# Side-chain changes in a minibinder against a DUF5640 protein

The target was a DUF5640 domain-containing protein from Gemmataceae.

Target sequence: MKPLCAAVLGLATMFALAGSARADDTAKLLGKWEVTKSGGETPVGTVVEFAKDGKMTANLSLDGKDLKLEGTYKLDGKKLSVKLKLNEEKIEHDFTITFKGDDELHLEDGDKKVDSLKKKK

Starting binder sequence: SVEEEVRRKREELERIAEESDSEFLRKLARSFLEEADRLSPEDAREFLRLALEVVESEKKGKKAVEKAMIKLARKNIAGAFIYAAFFND

Predicted complex (target, then binder):
Amino acid sequence: MKPLCAAVLGLATMFALAGSARADDTAKLLGKWEVTKSGGETPVGTVVEFAKDGKMTANLSLDGKDLKLEGTYKLDGKKLSVKLKLNEEKIEHDFTITFKGDDELHLEDGDKKVDSLKKKK
Amino acid sequence: SVEEEVRRKREELERIAEESDSEFLRKLARSFLEEADRLSPEDAREFLRLALEVVESEKKGKKAVEKAMIKLARKNIAGAFIYAAFFND
Repeated sequence: MKPLCAAVLGLATMFALAGSARADDTAKLLGKWEVTKSGGETPVGTVVEFAKDGKMTANLSLDGKDLKLEGTYKLDGKKLSVKLKLNEEKIEHDFTITFKGDDELHLEDGDKKVDSLKKKK
Repeated sequence: SVEEEVRRKREELERIAEESDSEFLRKLARSFLEEADRLSPEDAREFLRLALEVVESEKKGKKAVEKAMIKLARKNIAGAFIYAAFFND
């Protein structure tokens, strides 16, 4: 089954050619990221996963409980929009992203507060 | 100072976590305290201000608490996690 994962990644790369730098940033965004330094938006230790189909999750252990948030995301240039579903409510958070190499991601909100994330695995 | 404001607000929540007759409020206050310890002093001050507003709304019922929690969650993603712990089914 390992070769199938490589084929899927190849298809994602083909979309980058049509969409310029945006498709490349999407490929870099995929996977799991752990918040290592919080500017105030996201607690340290939160693990965020961005999936290829536009779904995202955030997981945090709080007071001995594992908590999960589910939602969707859109990346338009450097603008990352995240919509979280809380029962019947939907909450949107917007960030400007910056990649620092392949394994570090910075999320900046509208108040210039920056969360730093490291790639997991 | 910001640190003094944070200390005073934290102490109020600690009292609720230890002394409230409501198990719901005790658990909620403990969750707020754990999150505040992860924030900068400036962000903890604002988080705790909203957290105390949530606790204070309990007098008006669980739906009022939920509305106040949504306000916190819109401001801070940690608030969204706490909302999930207490209100998601």

All structures here were modelled, and every effect on binding is a prediction rather than a measurement.

## 1. R74F

Binder R74, in helix 4, formed a salt bridge with target E89 and lay against I91. With R74F in place, the binder was predicted to fall far short of the starting design, which remained the incumbent. The mutant could not be placed reliably on the target. Phenylalanine cannot pair with a carboxylate, so the lost charge was a plausible cause.

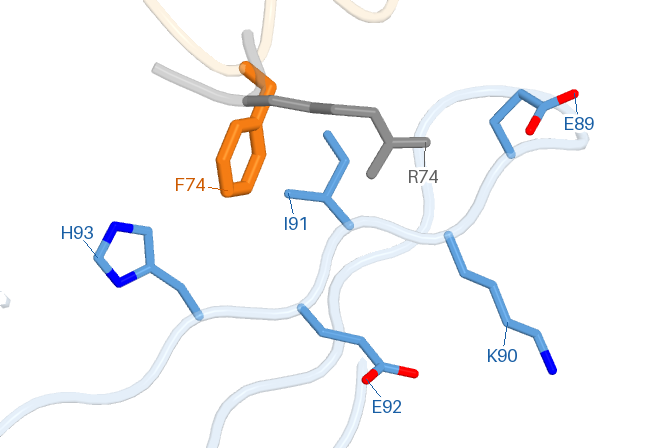
R74F near target E89, I91 and H93, with the old side chain gray, the new one orange and target residues blue. Each close-up shows one of several predicted models, with close polar atoms joined by dashes; the text follows the consensus of the predictions, so the two can differ.

## 2. F81L

Binder F81, in helix 5, rested on target P43, T46, A58, N59, L60, L67 and L69. Taken on its own, F81L was predicted to disfavor binding. No dependable pose emerged, but leucine was probably too small to cover this broad, largely nonpolar patch.

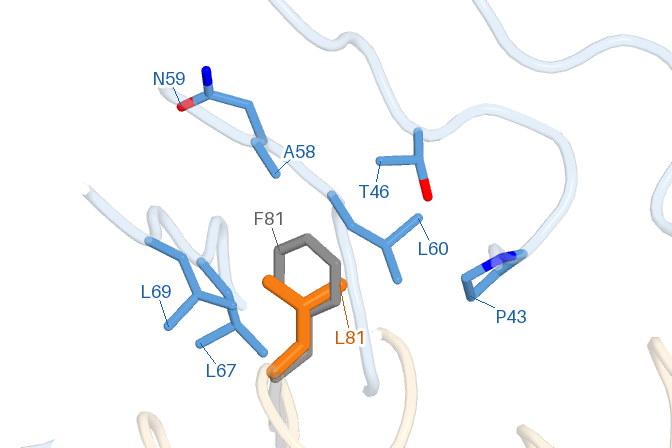
F81L among target P43, T46, A58, N59, L60, L67 and L69.

## 3. E35F+Y83V+D89H

Binder E35, in helix 2, grazed target P43. Y83 touched target L86 and hydrogen-bonded to N87, which the binder's terminal D89 brushed. For predicted binding, E35F+Y83V+D89H was detrimental. F35 spread over target P43, L60, L62 and L67, and H89 reached target K85 and L86, but V83 lost the hydrogen bond. That loss may have outweighed the gains, although no change was isolated.

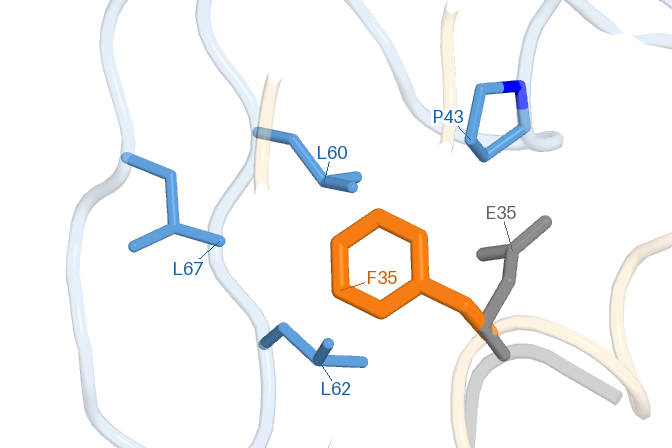
E35F beside target P43, L60, L62 and L67.

## 4. A85F

Binder A85, in helix 5, touched target L67. All told, the A85F mutant was expected to bind about as well as the incumbent, and it was not kept. F85 met target K65 and L67 and made a backbone hydrogen bond to K65, suggesting that bulk was tolerated here but earned little.

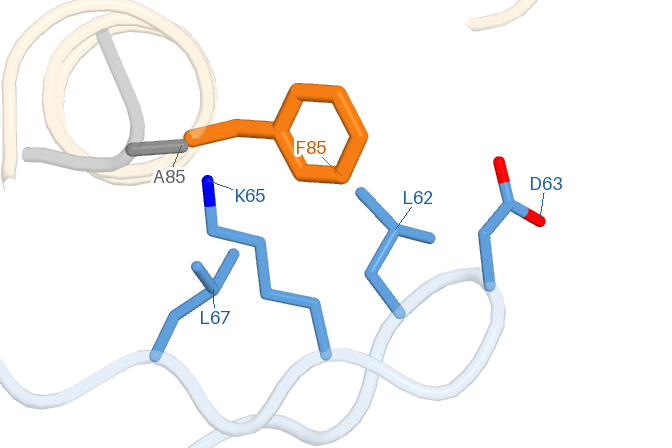
A85F near target L62, D63, K65 and L67.

## 5. R38K+F81H+Y83Q

Binder R38, in helix 2, hydrogen-bonded to the backbone of target S61, while F81 covered the nonpolar patch and Y83 met target L86 and N87. With R38K+F81H+Y83Q in place, the binder was computed to underperform the incumbent badly. Its placement was uncertain. More polar side chains at 81 and 83 probably suited the target's leucines poorly.

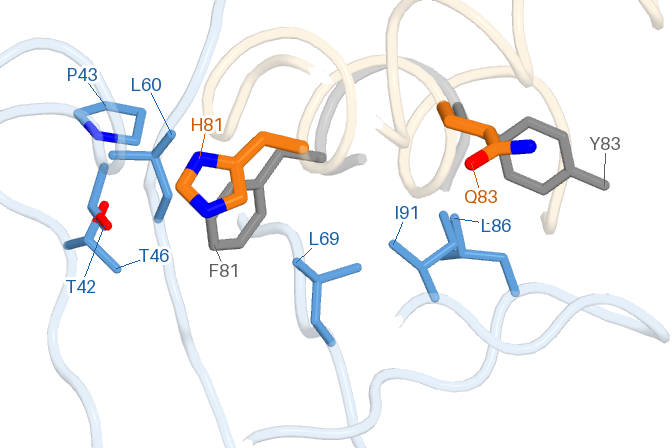
F81H and Y83Q laid onto the earlier pose, near target P43, L60, L69 and L86.

## 6. E34S+D43A+N76F

Binder E34, in helix 2, touched target L62 and bonded to the backbone of D63, close to that residue's negative charge. Binder D43 paired with target K113, and N76, in a loop, skimmed target G40 and E41. Taken together, E34S+D43A+N76F was predicted to favor binding greatly, and the mutant became the incumbent.

S34 kept target L62 and hydrogen-bonded to D63, A43 met target G40, and F76 lay against target E41. Binder R38 also gained contacts with target P43 and V44. Relief of charge repulsion was a likely contributor, but credit could not be divided among the changes.

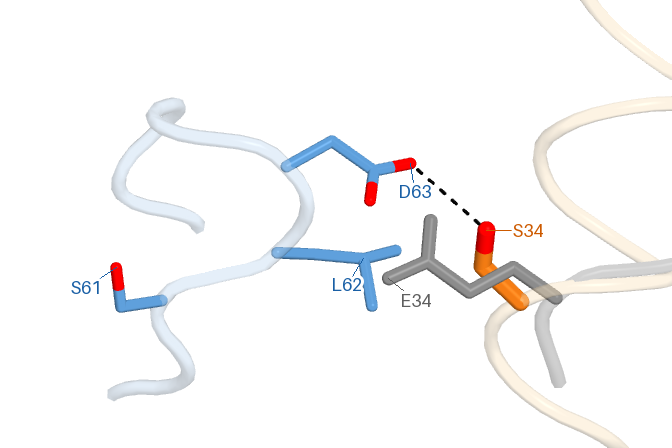
E34S beside target S61, L62 and D63.

## 7. E46D

Binder E46, in helix 3, had no lasting contact with the target. For modelled binding, E46D was neutral, and it was set aside. D46 gained a salt bridge with target K113. Such pairs often barely repay the cost of shedding water, which may have applied here.

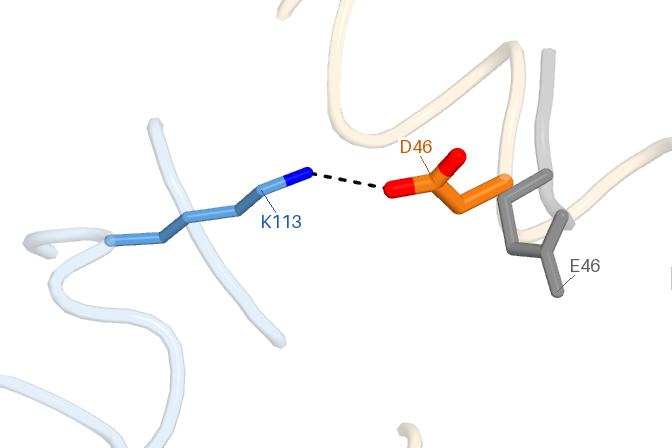
E46D next to target K113.

## 8. I70S+I77P+F81L

Binder I70 touched target E89, and F81 occupied its patch. I77, in helix 5, contacted target E41, T42 and H93, with a backbone-to-backbone hydrogen bond to E41. All told, the I70S+I77P+F81L mutant was predicted to bind far more weakly. It yielded no trustworthy pose. Proline lacks an amide hydrogen to donate, which may have compounded the cost of F81L.

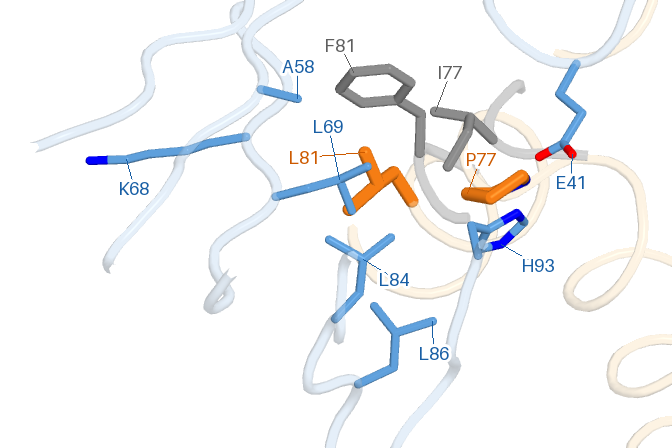
F81L and I77P laid onto the earlier pose, near target E41, A58, L69 and H93.

## 9. A85E

In the incumbent, binder A85 only brushed target L67. With A85E in place, the binder was predicted to outbind the incumbent, and the change was carried forward. E85 formed a salt bridge with target K65 and lay along L67. Glutamate apparently had both the charge and the reach to serve these neighbors.

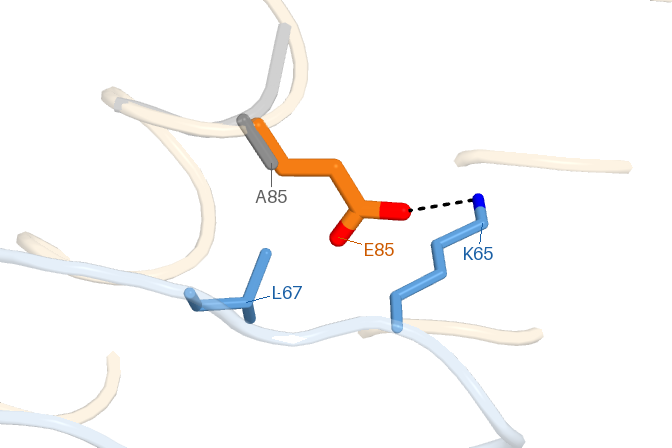
A85E beside target K65 and L67.

## 10. E85S

Binder E85 now engaged target K65 and L67. Taken on its own, E85S was computed to disfavor binding. Serine lost the salt bridge and scarcely reached L67, supporting the inference that those contacts underlay glutamate's advantage.

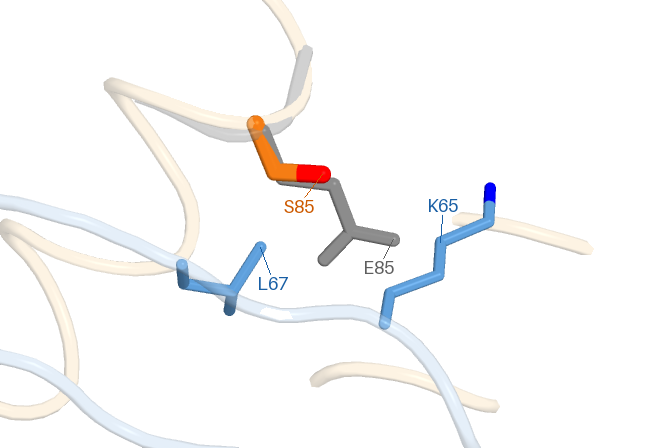
E85S beside target K65 and L67.

## 11. E85D

E85D shortened the binder side chain that met target K65 and L67 by one methylene, keeping its charge. For predicted binding, the change was severely detrimental. Shorter reach may have mattered, as may aspartate's poor helix propensity, but without a reliable pose no contacts could explain so large a drop.

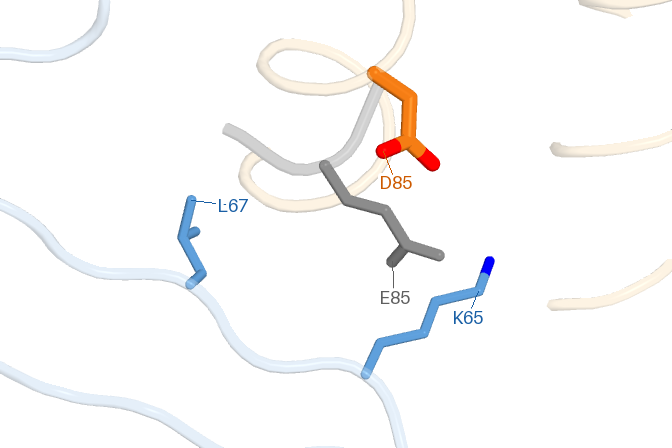
E85D beside target K65 and L67.

## 12. E35M

Binder E35 leaned on target L62. All told, the E35M mutant was expected to bind more strongly, and it became the incumbent. M35 settled against target P43 and L60, and binder L39 also reached P43, although binder N88 lost its bond to target N87. A flexible, uncharged chain probably suited this nonpolar surface better than a carboxylate.

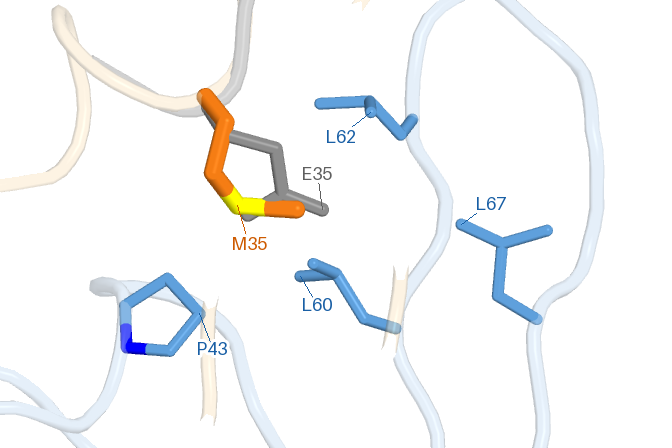
E35M among target P43, L60, L62 and L67.

## 13. E58R+I77P+F81L

Binder E58, in helix 3, made no persistent contact. I77 hydrogen-bonded to target E41 and touched T42, H93 and F95, while binder F81 filled its patch. With E58R+I77P+F81L in place, the binder was predicted to trail the incumbent by a wide margin.

R58 stayed unengaged. P77 touched only target E41 and H93, and the backbone bonds from binder positions 77 and 78 to E41 vanished. L81 retained only target L60, L67 and L69. The damage therefore probably arose in helix 5.

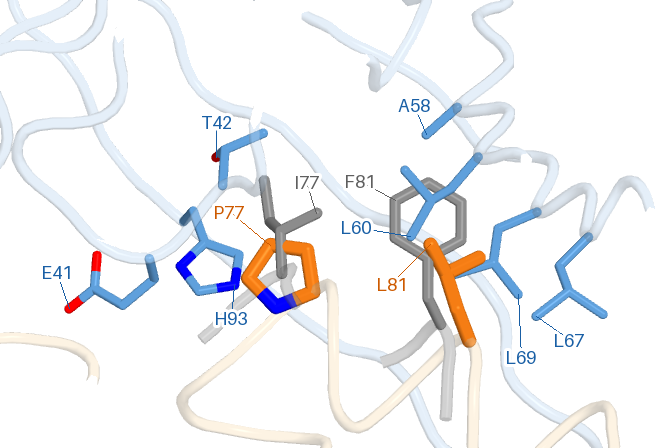
F81L and I77P near target E41, T42, L60, L67, L69 and H93.

## 14. R38Q+R74A+F76Y

Binder R38 lay across target P43, V44, L60 and L62, bonding to the backbones of V44 and S61. R74 paired with target E89, and F76 touched target E41. As a set, R38Q+R74A+F76Y was predicted to disfavor binding strongly.

The binder shifted. Q38 merely grazed target L62, A74 lost the salt bridge, Y76 hardly reached target E41, and binder M35 left its site. Removing both arginines plausibly loosened two separate anchors.

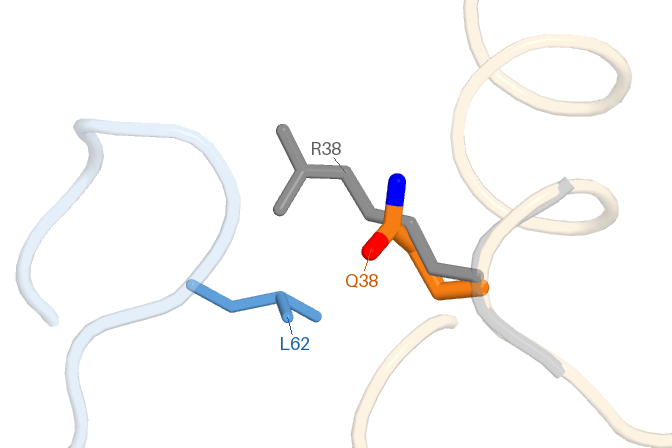
R38Q near target L62, with the old binder laid onto the new pose.

## 15. S34N

Binder S34 touched target L62 and hydrogen-bonded to D63. For computed binding, S34N was neutral, so serine stayed. N34 preserved both interactions and also rested against D63, suggesting that either uncharged polar residue could serve.

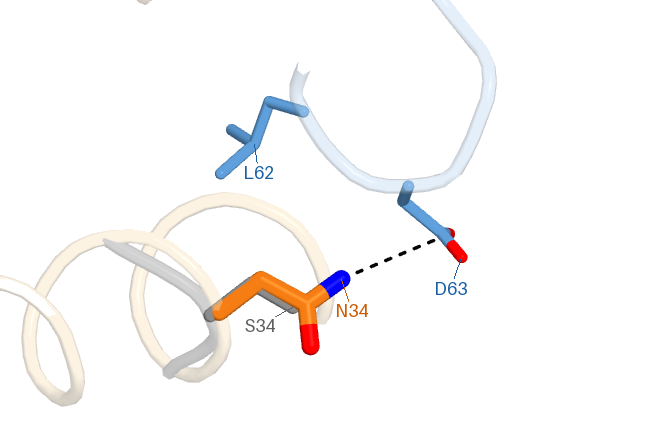
S34N beside target L62 and D63.

## 16. I77P+F81L+E85S

Along binder helix 5, I77 bonded to target E41, F81 covered the nonpolar patch, and E85 paired with target K65. All told, the I77P+F81L+E85S mutant was predicted to bind much more weakly. P77 lost its backbone bonds, L81 missed target T46, A58 and N59, and S85 offered K65 only a hydrogen bond. Two of these changes had been unfavorable alone, so proline's share remained uncertain.

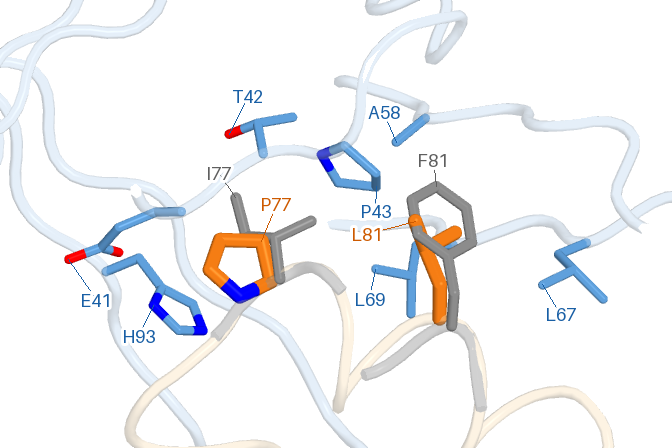
F81L and I77P near target E41, P43, A58, L67, L69 and H93.

## 17. S31Y+M35I+F87D

Binder S31 skimmed target L62, M35 touched target P43 and L60, and the backbone of F87 bonded to target N87. With S31Y+M35I+F87D in place, the binder was expected to underperform the incumbent. Y31 gained contact with L62, I35 kept methionine's partners, and D87 hydrogen-bonded to N87. However, binder Y83 and D89 lost their own bonds to that asparagine, perhaps an unprofitable exchange.

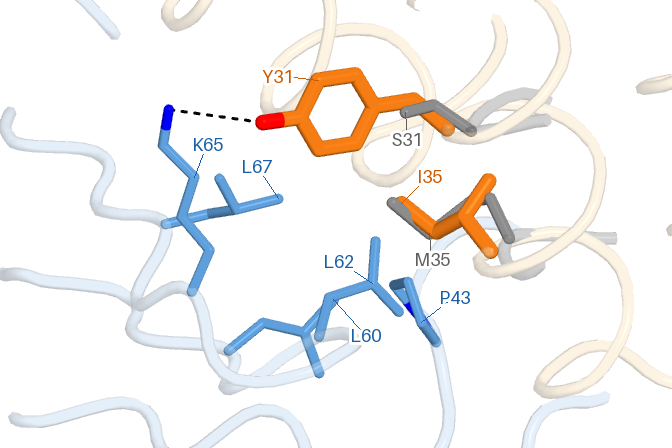
M35I and S31Y near target P43, L60, L62, K65 and L67.

## 18. R38V+S40T+A73S

Binder R38 bonded to target V44 and S61, loop residue S40 to the backbones of target S38 and G39, and A73 to target H93. Taken together, R38V+S40T+A73S was predicted to disfavor binding. S73 kept its backbone bond, as did V38, but valine lost target L60 and S61, and T40 retained only glancing contact. The lost hydrogen bonds to the target's backbone were a likely cause.

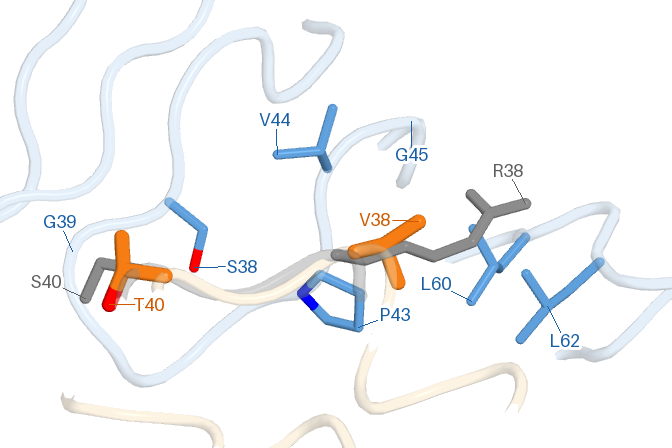
R38V and S40T near target S38, G39, P43, V44, L60 and L62.

## The resulting design

The best design was mutant 12, carrying E34S+E35M+D43A+N76F+A85E. It was predicted to bind far better than the starting design, and its interface was modelled with confidence.

Final binder sequence: SVEEEVRRKREELERIAEESDSEFLRKLARSFLSMADRLSPEAAREFLRLALEVVESEKKGKKAVEKAMIKLARKFIAGAFIYAEFFND

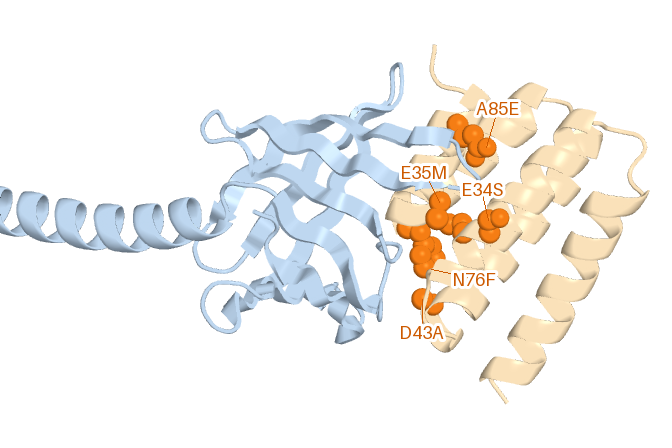
The final complex, with the target pale blue, the binder pale orange and the changed side chains as orange spheres.

## What this target wants from a binder

The predictions favored nonpolar cover for target P43, L60, L67 and L69, supplied by phenylalanine at binder position 81 and methionine at 35. Around that core they favored well-placed charges: arginine at 74 for target E89, and glutamate at 85 for target K65. A salt bridge to target K113 added little.

Less certain, because it came largely from combined changes, was support for an uncharged polar residue at binder position 34, facing target D63. The same held for binder R38, S40 and I77, which bonded to the target's backbone, and for Y83, which met target L86 and N87.

The predictions argued against leucine at binder position 81, phenylalanine at 74, and serine or aspartate at 85. Proline at 77 was suspect, though never separated from F81L. New contacts were no guarantee of improvement, and the favored side chains seemed to match their sites in length and shape as well as charge.